Fitting a nanobody to a helix-turn-helix protein

This site poses a problem of mixed chemistry. Its largely helical surface sets leucines, valines and aromatic rings among glutamates and lysines, so a binder must cover oily patches without stranding charged groups. The target is a sigma factor-like helix-turn-helix DNA-binding protein from Bacillaceae. All structures and binding outcomes here are computed predictions, not measurements.

Target: MGAVSIDIAANGRRLESAFPLHTVEGVESFLEKLVSLEELKYTAGDYDVTIWLVDFYEALYEAKLSQAEKKIVYFLYFEGYRQKDLTEMFGYHKNTVNTLKKRAILKLAKYYDEIRQLEVNF

Starting nanobody: QVQLQESGGGLVQAGGSLRLSCAKSGRGSSLGATGWFRQAPGKEREFVAAINYILDTTNYADSVKGRFTILRDKGMNTAYLQMNSLEPEDTAVYYCAANVFPSSRRPSIEFWGQGTQVTVSS

Predicted complex (target, then binder):
Amino acid sequence: MGAVSIDIAANGRRLESAFPLHTVEGVESFLEKLVSLEELKYTAGDYDVTIWLVDFYEALYEAKLSQAEKKIVYFLYFEGYRQKDLTEMFGYHKNTVNTLKKRAILKLAKYYDEIRQLEVNF
Amino acid sequence: QVQLQESGGGLVQAGGSLRLSCAKSGRGSSLGATGWFRQAPGKEREFVAAINYILDTTNYADSVKGRFTILRDKGMNTAYLQMNSLEPEDTAVYYCAANVFPSSRRPSIEFWGQGTQVTVSS
């Protein structure tokens, strides 16, 4: 059961206010900025970026990504490998990395869409 | 500010068991990885075990494989080190360590606990 916030004022600083994570495009945009957000946490301290990362790590756990999907997300976005590198490293077919990436992103967007709909009903 | 607090250390007979805890608290206390290090008198601090919460994987130093198990609770707030079949050579100060953003490209430890003494008597 993920954390659900009903405080509108607190929601103004929420991850979903900066990135529309209920969409594939929003999740992908956030993932592409992970390194920048991490650095902003260290340099600014004030953005509540740590809270954003906590919410996202919970989403990674709750969205029921397969182990392969977690691995692809980790190496693409936490370690910064290119898809071509992962294809070679893991012996995958040339389209497999992109397929796993898209599946992971879709699962994350669905998780956030479910949470968004729960907040709307209350 | 993330704070780490170790507990569970003490004196134990060789062959015995101890369970160390690392409680994480403070602003932004959810972390991407937690680990244990130890330092015996006159020796350098050495890696013992780690868990990567993004990959959901564990790693162990060869000297403790099969005897020590790193565990976490579901809330990612507390990590444990179950230490079985303790030997006098395991005597050391044990430190909990953590990173918010686990990556080999950023290898330095961001947060350290103050340590807990484990003493294994023959």

Numbering runs sequentially along each chain, not by an antibody scheme. Substituted residues belong to the nanobody, and their contact partners to the target. Each round modifies the reference, the best design so far, and is compared with it.

1. Problem: In CDR1, Gly28 has no stable contact and Leu31 grazes target Tyr57. What do G28L and L31T do? Solution: They bring a predicted gain and enter the reference. Leu28 rests on target Thr50, Ile51 and Val54, while Thr31 still grazes Tyr57. Covering that nonpolar patch plausibly helps, though neither substitution is tested alone.

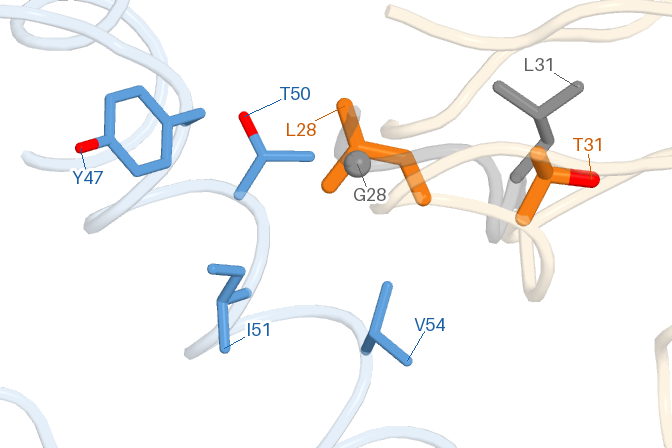
G28L and L31T near target Thr50, Ile51 and Val54, with old side chains gray, new ones orange and target residues blue. Here and below, any dashes link polar atoms that lie close in one sampled model; some don't hold up in repeat predictions, and the text doesn't count them.

2. Problem: Asp56 in CDR2 forms a salt bridge with target Lys70, and Pro102 in CDR3 lies against Phe78. How do D56Y and P102W fare? Solution: The variant ranks far lower. Tyr56 hydrogen-bonds to Lys70, Trp102 meets Tyr74 and Tyr57, and nanobody Leu28 leaves Thr50 and Ile51. Lost charge pairing and added bulk may both contribute.

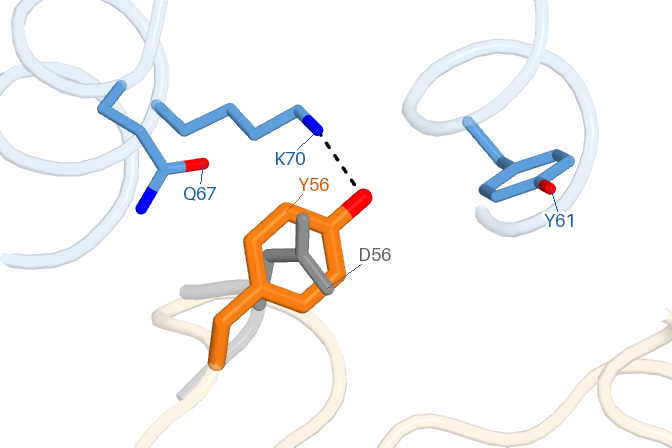
D56Y with target Tyr61, Gln67 and Lys70.

3. Problem: What if D56N alone neutralizes the aspartate paired with target Lys70? Solution: A loss is predicted. Asn56 only brushes Gln67. The amide is similar in size but uncharged, so the missing salt bridge is the likely cost.

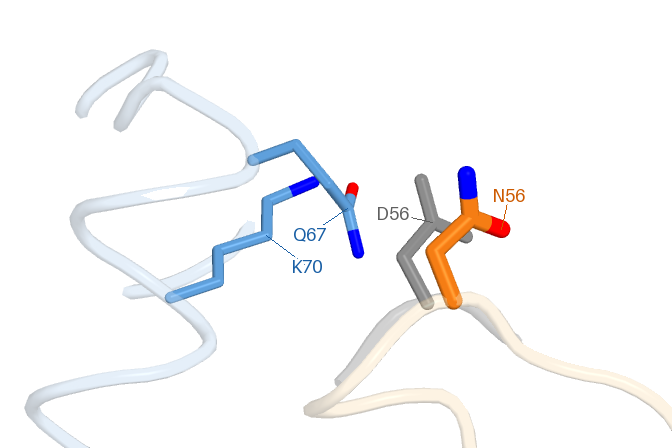
D56N with target Gln67 and Lys70.

4. Problem: Val100 in CDR3 touches target Thr50 and Leu53, and its backbone hydrogen-bonds to Tyr57. Does V100I matter? Solution: The ranking is essentially unchanged, and valine stays. Ile100 keeps the Leu53 and Tyr57 contacts but loses Thr50, so its extra carbon apparently adds nothing.

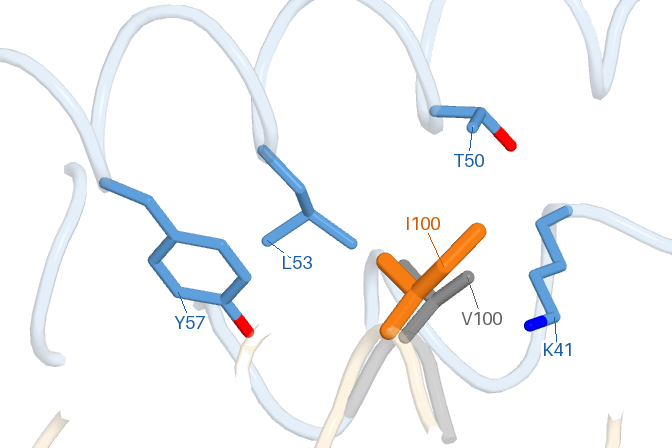
V100I with target Thr50, Leu53 and Tyr57.

5. Problem: Asn52 in CDR2 skims target Tyr74, while Phe101 in CDR3 nestles against Leu34, Val35, Glu38 and Phe78. What follows from N52P and F101K? Solution: The predicted loss is large, with no reliable placement of the nanobody. Lysine may suit this mostly oily pocket poorly, or proline may distort CDR2.

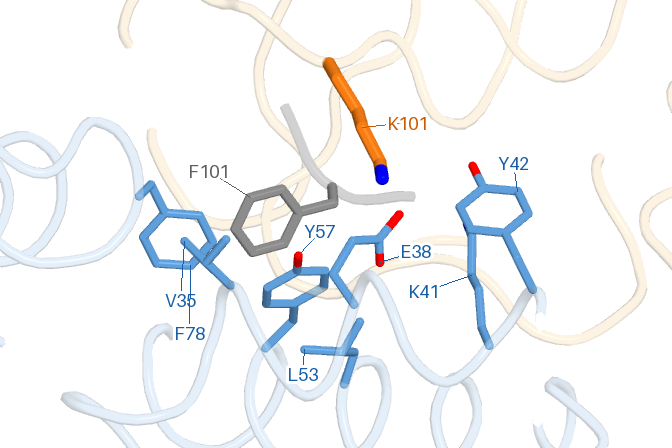
F101K laid onto the earlier design's pose, near target Val35, Glu38 and Phe78.

6. Problem: How does P102W fare alone, replacing the proline against target Phe78? Solution: It ranks lower, though less severely than in round 2. Trp102 lies on Tyr74 instead of Phe78. Compact, rigid proline probably suits this part of the loop better.

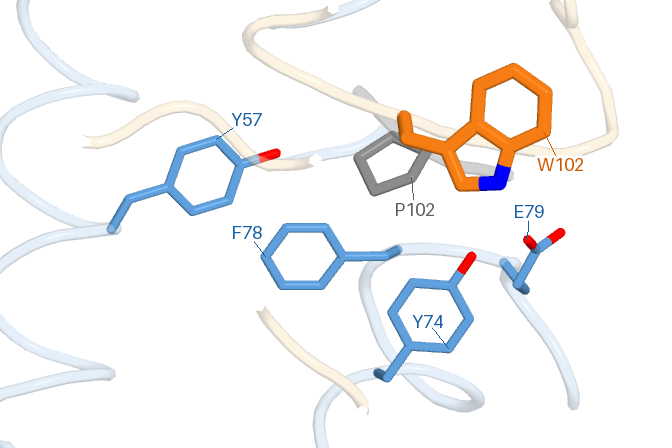
P102W with target Tyr74 and Phe78.

7. Problem: In CDR3, Ser103 and Arg105 hydrogen-bond to the backbone of target Phe78 and Glu79, respectively. What do S103N and R105L change? Solution: A large loss is predicted. The nanobody shifts, Asn103 has no lasting contact, and Leu105 only brushes Glu79 and Gly80. Losing both backbone anchors is the likely cause.

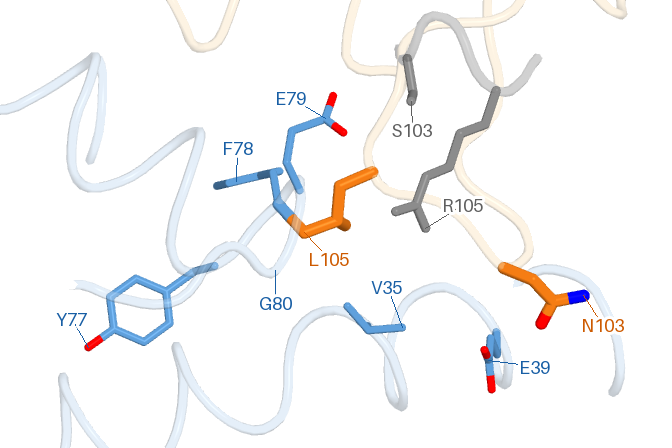
R105L and S103N near target Phe78, Glu79 and Gly80, with the old binder laid onto the new pose.

8. Problem: Leu28 covers target Thr50, Ile51 and Val54, while Arg106 in CDR3 grazes Glu38. What comes of L28Y with R106A? Solution: The variant ranks about level, and the reference stands. Tyr28 covers the same patch, and Ala106 makes no steady contact. Both positions seem tolerant here, unless their effects cancel.

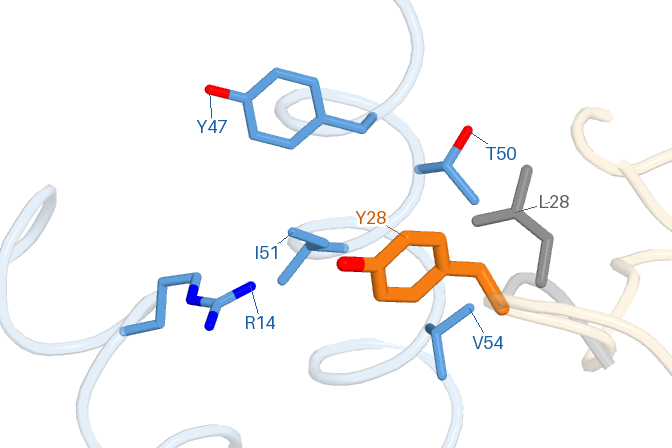
L28Y with target Thr50, Ile51 and Val54.

9. Problem: Asp56 pairs with target Lys70. Glu110 in CDR3 pairs with Lys41 but also sits near negatively charged Glu38. How does D56N fare with E110Y? Solution: The pair ranks higher and becomes the reference. The pose shifts, Asn56 hydrogen-bonds to Gln67, and framework Met76 meets target Tyr61. Since D56N alone ranks lower, E110Y appears responsible. Tyr110 has no stable contact, so relief of repulsion from Glu38 is a plausible reason.

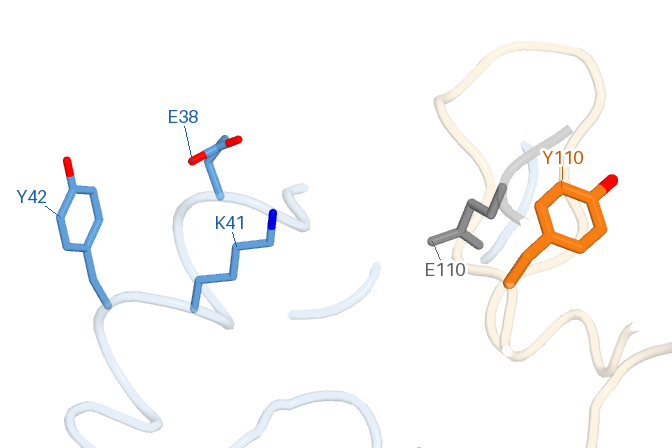
E110Y with target Glu38, Lys41 and Tyr42.

10. Problem: Arg105 now hydrogen-bonds with target Glu79 and lies against it and Tyr81. What does R105L do alone? Solution: It produces a large predicted loss. Leu105 scarcely reaches Glu79, the pose moves, and nanobody Ser103 loses its bond to Glu79. Leucine's side chain cannot donate hydrogen bonds, which probably loosens this polar network.

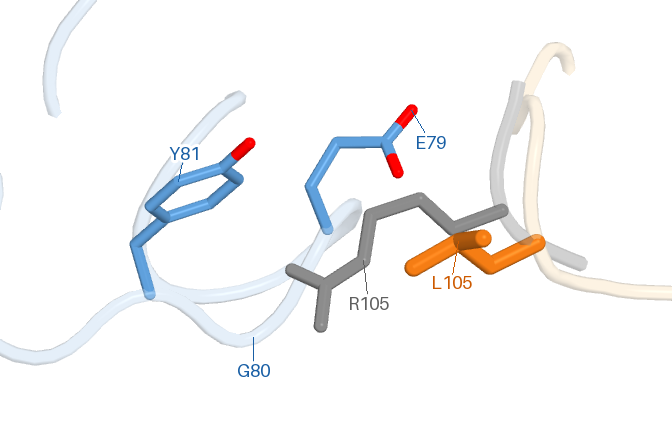
R105L with target Glu79, Gly80 and Tyr81.

11. Problem: In CDR1, Arg27 rests on target Ile8, and Gly32 lightly touches Tyr57 and Tyr61. What about R27K and G32K? Solution: The design ranks far lower and has no dependable pose. R27K preserves charge, so crowding at position 32 is a reasonable but untested suspicion.

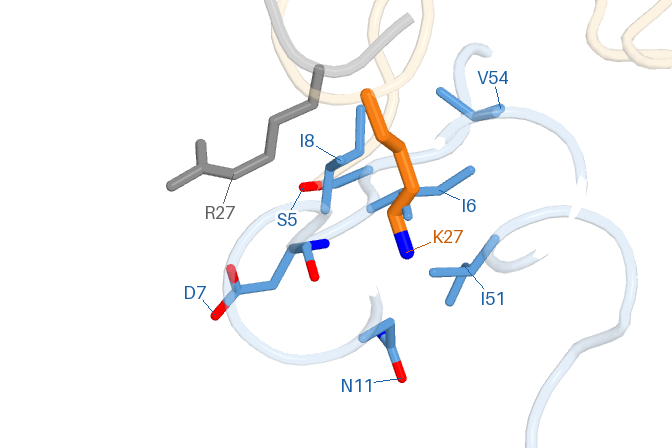
R27K laid onto the earlier design's pose, near target Ile6, Asp7 and Ile8.

12. Problem: Asn52 skims target Tyr74, and Phe111 in CDR3 contacts Val4, Ile6 and Thr50. What is the effect of N52S and F111L? Solution: The predicted loss is large, and the binding position becomes uncertain. Leucine may cover less nonpolar surface, or Asn52 may support CDR2's shape. The contacts cannot settle which.

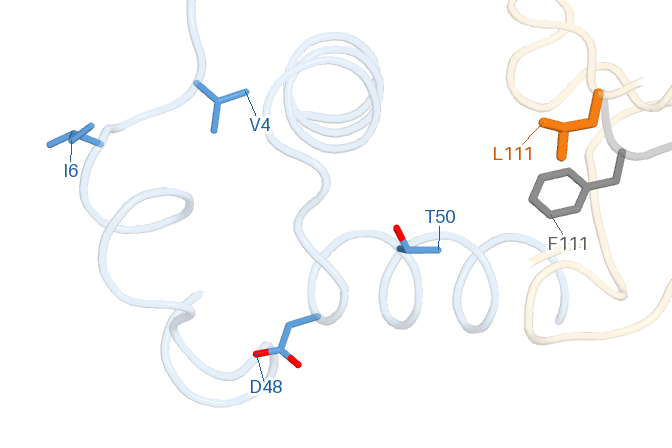
F111L with target Val4, Ile6 and Thr50.

13. Problem: Ser30 in CDR1 hydrogen-bonds to target Glu58, and Arg105 to Glu79. How do S30G and R105W compare? Solution: They rank far lower, leaving the complex poorly defined. Glycine removes a hydroxyl, and tryptophan, like leucine, probably cannot reproduce arginine's bonding. Either could contribute.

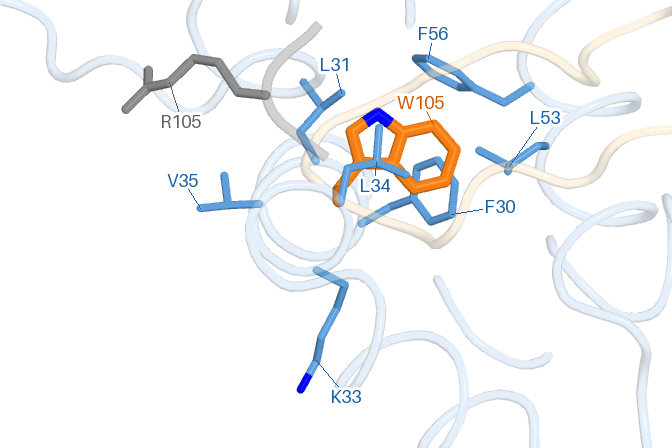
R105W laid onto the earlier design's pose, with target Leu34, Val35 and Leu53.

14. Problem: In CDR2, Ile54 sits among target Tyr57, Leu60, Tyr61, Tyr74 and Phe78, while Leu55 meets Lys71, Tyr74 and Phe75. What happens with I54V and L55G? Solution: A large loss is predicted, and no convincing pose emerges. Both side chains shrink, probably leaving this aromatic surface underfilled, though their shares are unknown.

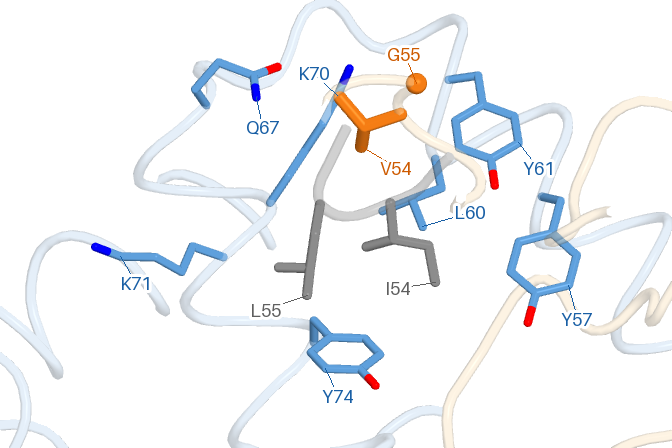
I54V and L55G laid onto the earlier design's pose, near target Tyr57, Leu60, Lys71 and Tyr74.

15. Problem: Ser104 in CDR3 hydrogen-bonds to target Glu79 through both backbone and side chain. Where does S104Y rank? Solution: It ranks far lower. Tyr104 keeps the backbone bond and leans on Glu79, but the side-chain bond disappears. The pose shifts, and nanobody Ser103 releases Phe78. Serine's short reach seems to place its hydroxyl where tyrosine's cannot go.

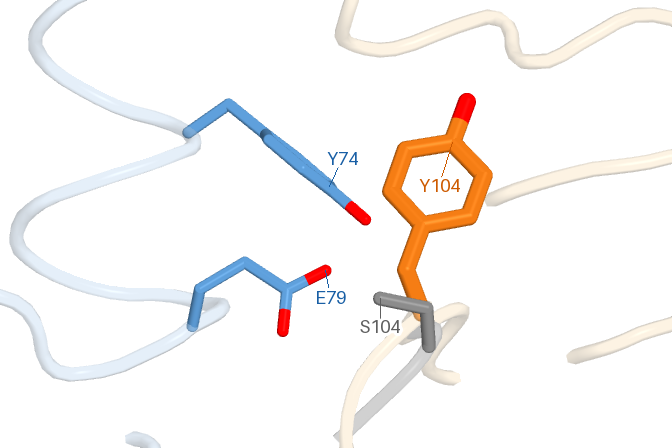
S104Y with target Tyr74 and Glu79.

16. Problem: Arg106 now touches target Val35 and hydrogen-bonds to the backbone of Leu34, Val35 and Tyr77. What does R106Y do? Solution: It gives a predicted gain and is kept. In a shifted pose, Tyr106 bonds to the backbone of Val35 and Leu37 and lies against Leu37 and Glu38. Nanobody Arg105 gains bonds to the backbone of Val35 and Phe78. Tyrosine probably suits this spot by combining ring packing with hydrogen bonding.

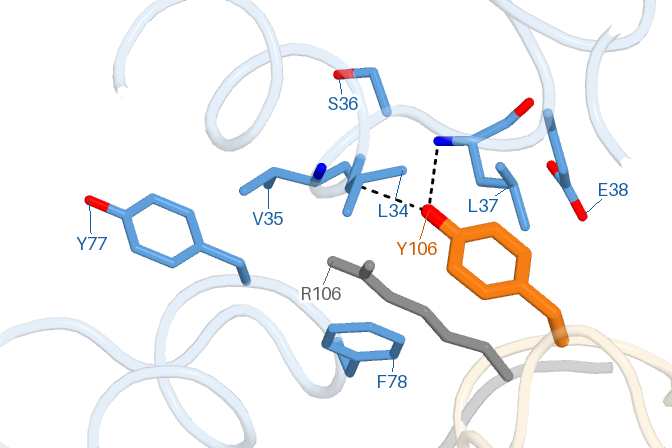
R106Y with target Val35, Leu37 and Glu38.

The best design carries G28L, L31T, D56N, R106Y and E110Y. It ranks far higher than the start, with a confidently predicted interface.

Final nanobody: QVQLQESGGGLVQAGGSLRLSCAKSGRLSSTGATGWFRQAPGKEREFVAAINYILNTTNYADSVKGRFTILRDKGMNTAYLQMNSLEPEDTAVYYCAANVFPSSRYPSIYFWGQGTQVTVSS

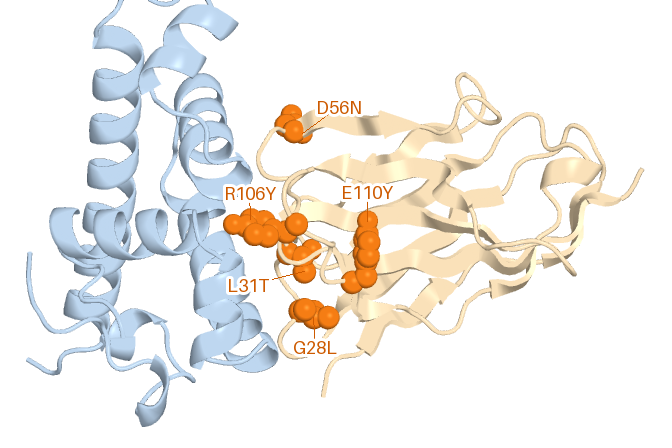
The final complex, with the target pale blue, the binder pale orange and side chains that differ from the start as orange spheres.

The predictions favor a hydrophobic core built from CDR2 and CDR3. Nanobody Ile54 and Leu55 cover the aromatic surface around target Tyr74. Nanobody Phe101 meets target Leu34, Leu37, Leu53 and Phe78, while nanobody Val100 and Phe111 rest on target Thr50. Apart from position 100, where isoleucine serves equally well, the evidence for these side chains comes from contacts and paired substitutions. Nanobody Leu28 accompanies an early gain but is not among the final interface's main contacts.

Beside that core, the predictions favor proline at nanobody position 102, small serines at 103 and 104, and arginine at 105, together holding target Tyr74, Phe78 and Glu79. They also favor tyrosine at 106, combining packing with bonds to the target backbone, and neutral tyrosine over glutamate at 110, near target Glu38. They argue against bulky rings at 102 or 104, hydrophobic replacements at 105, shrinking 54 and 55 together, and giving up the salt bridge at 56 without a compensating change.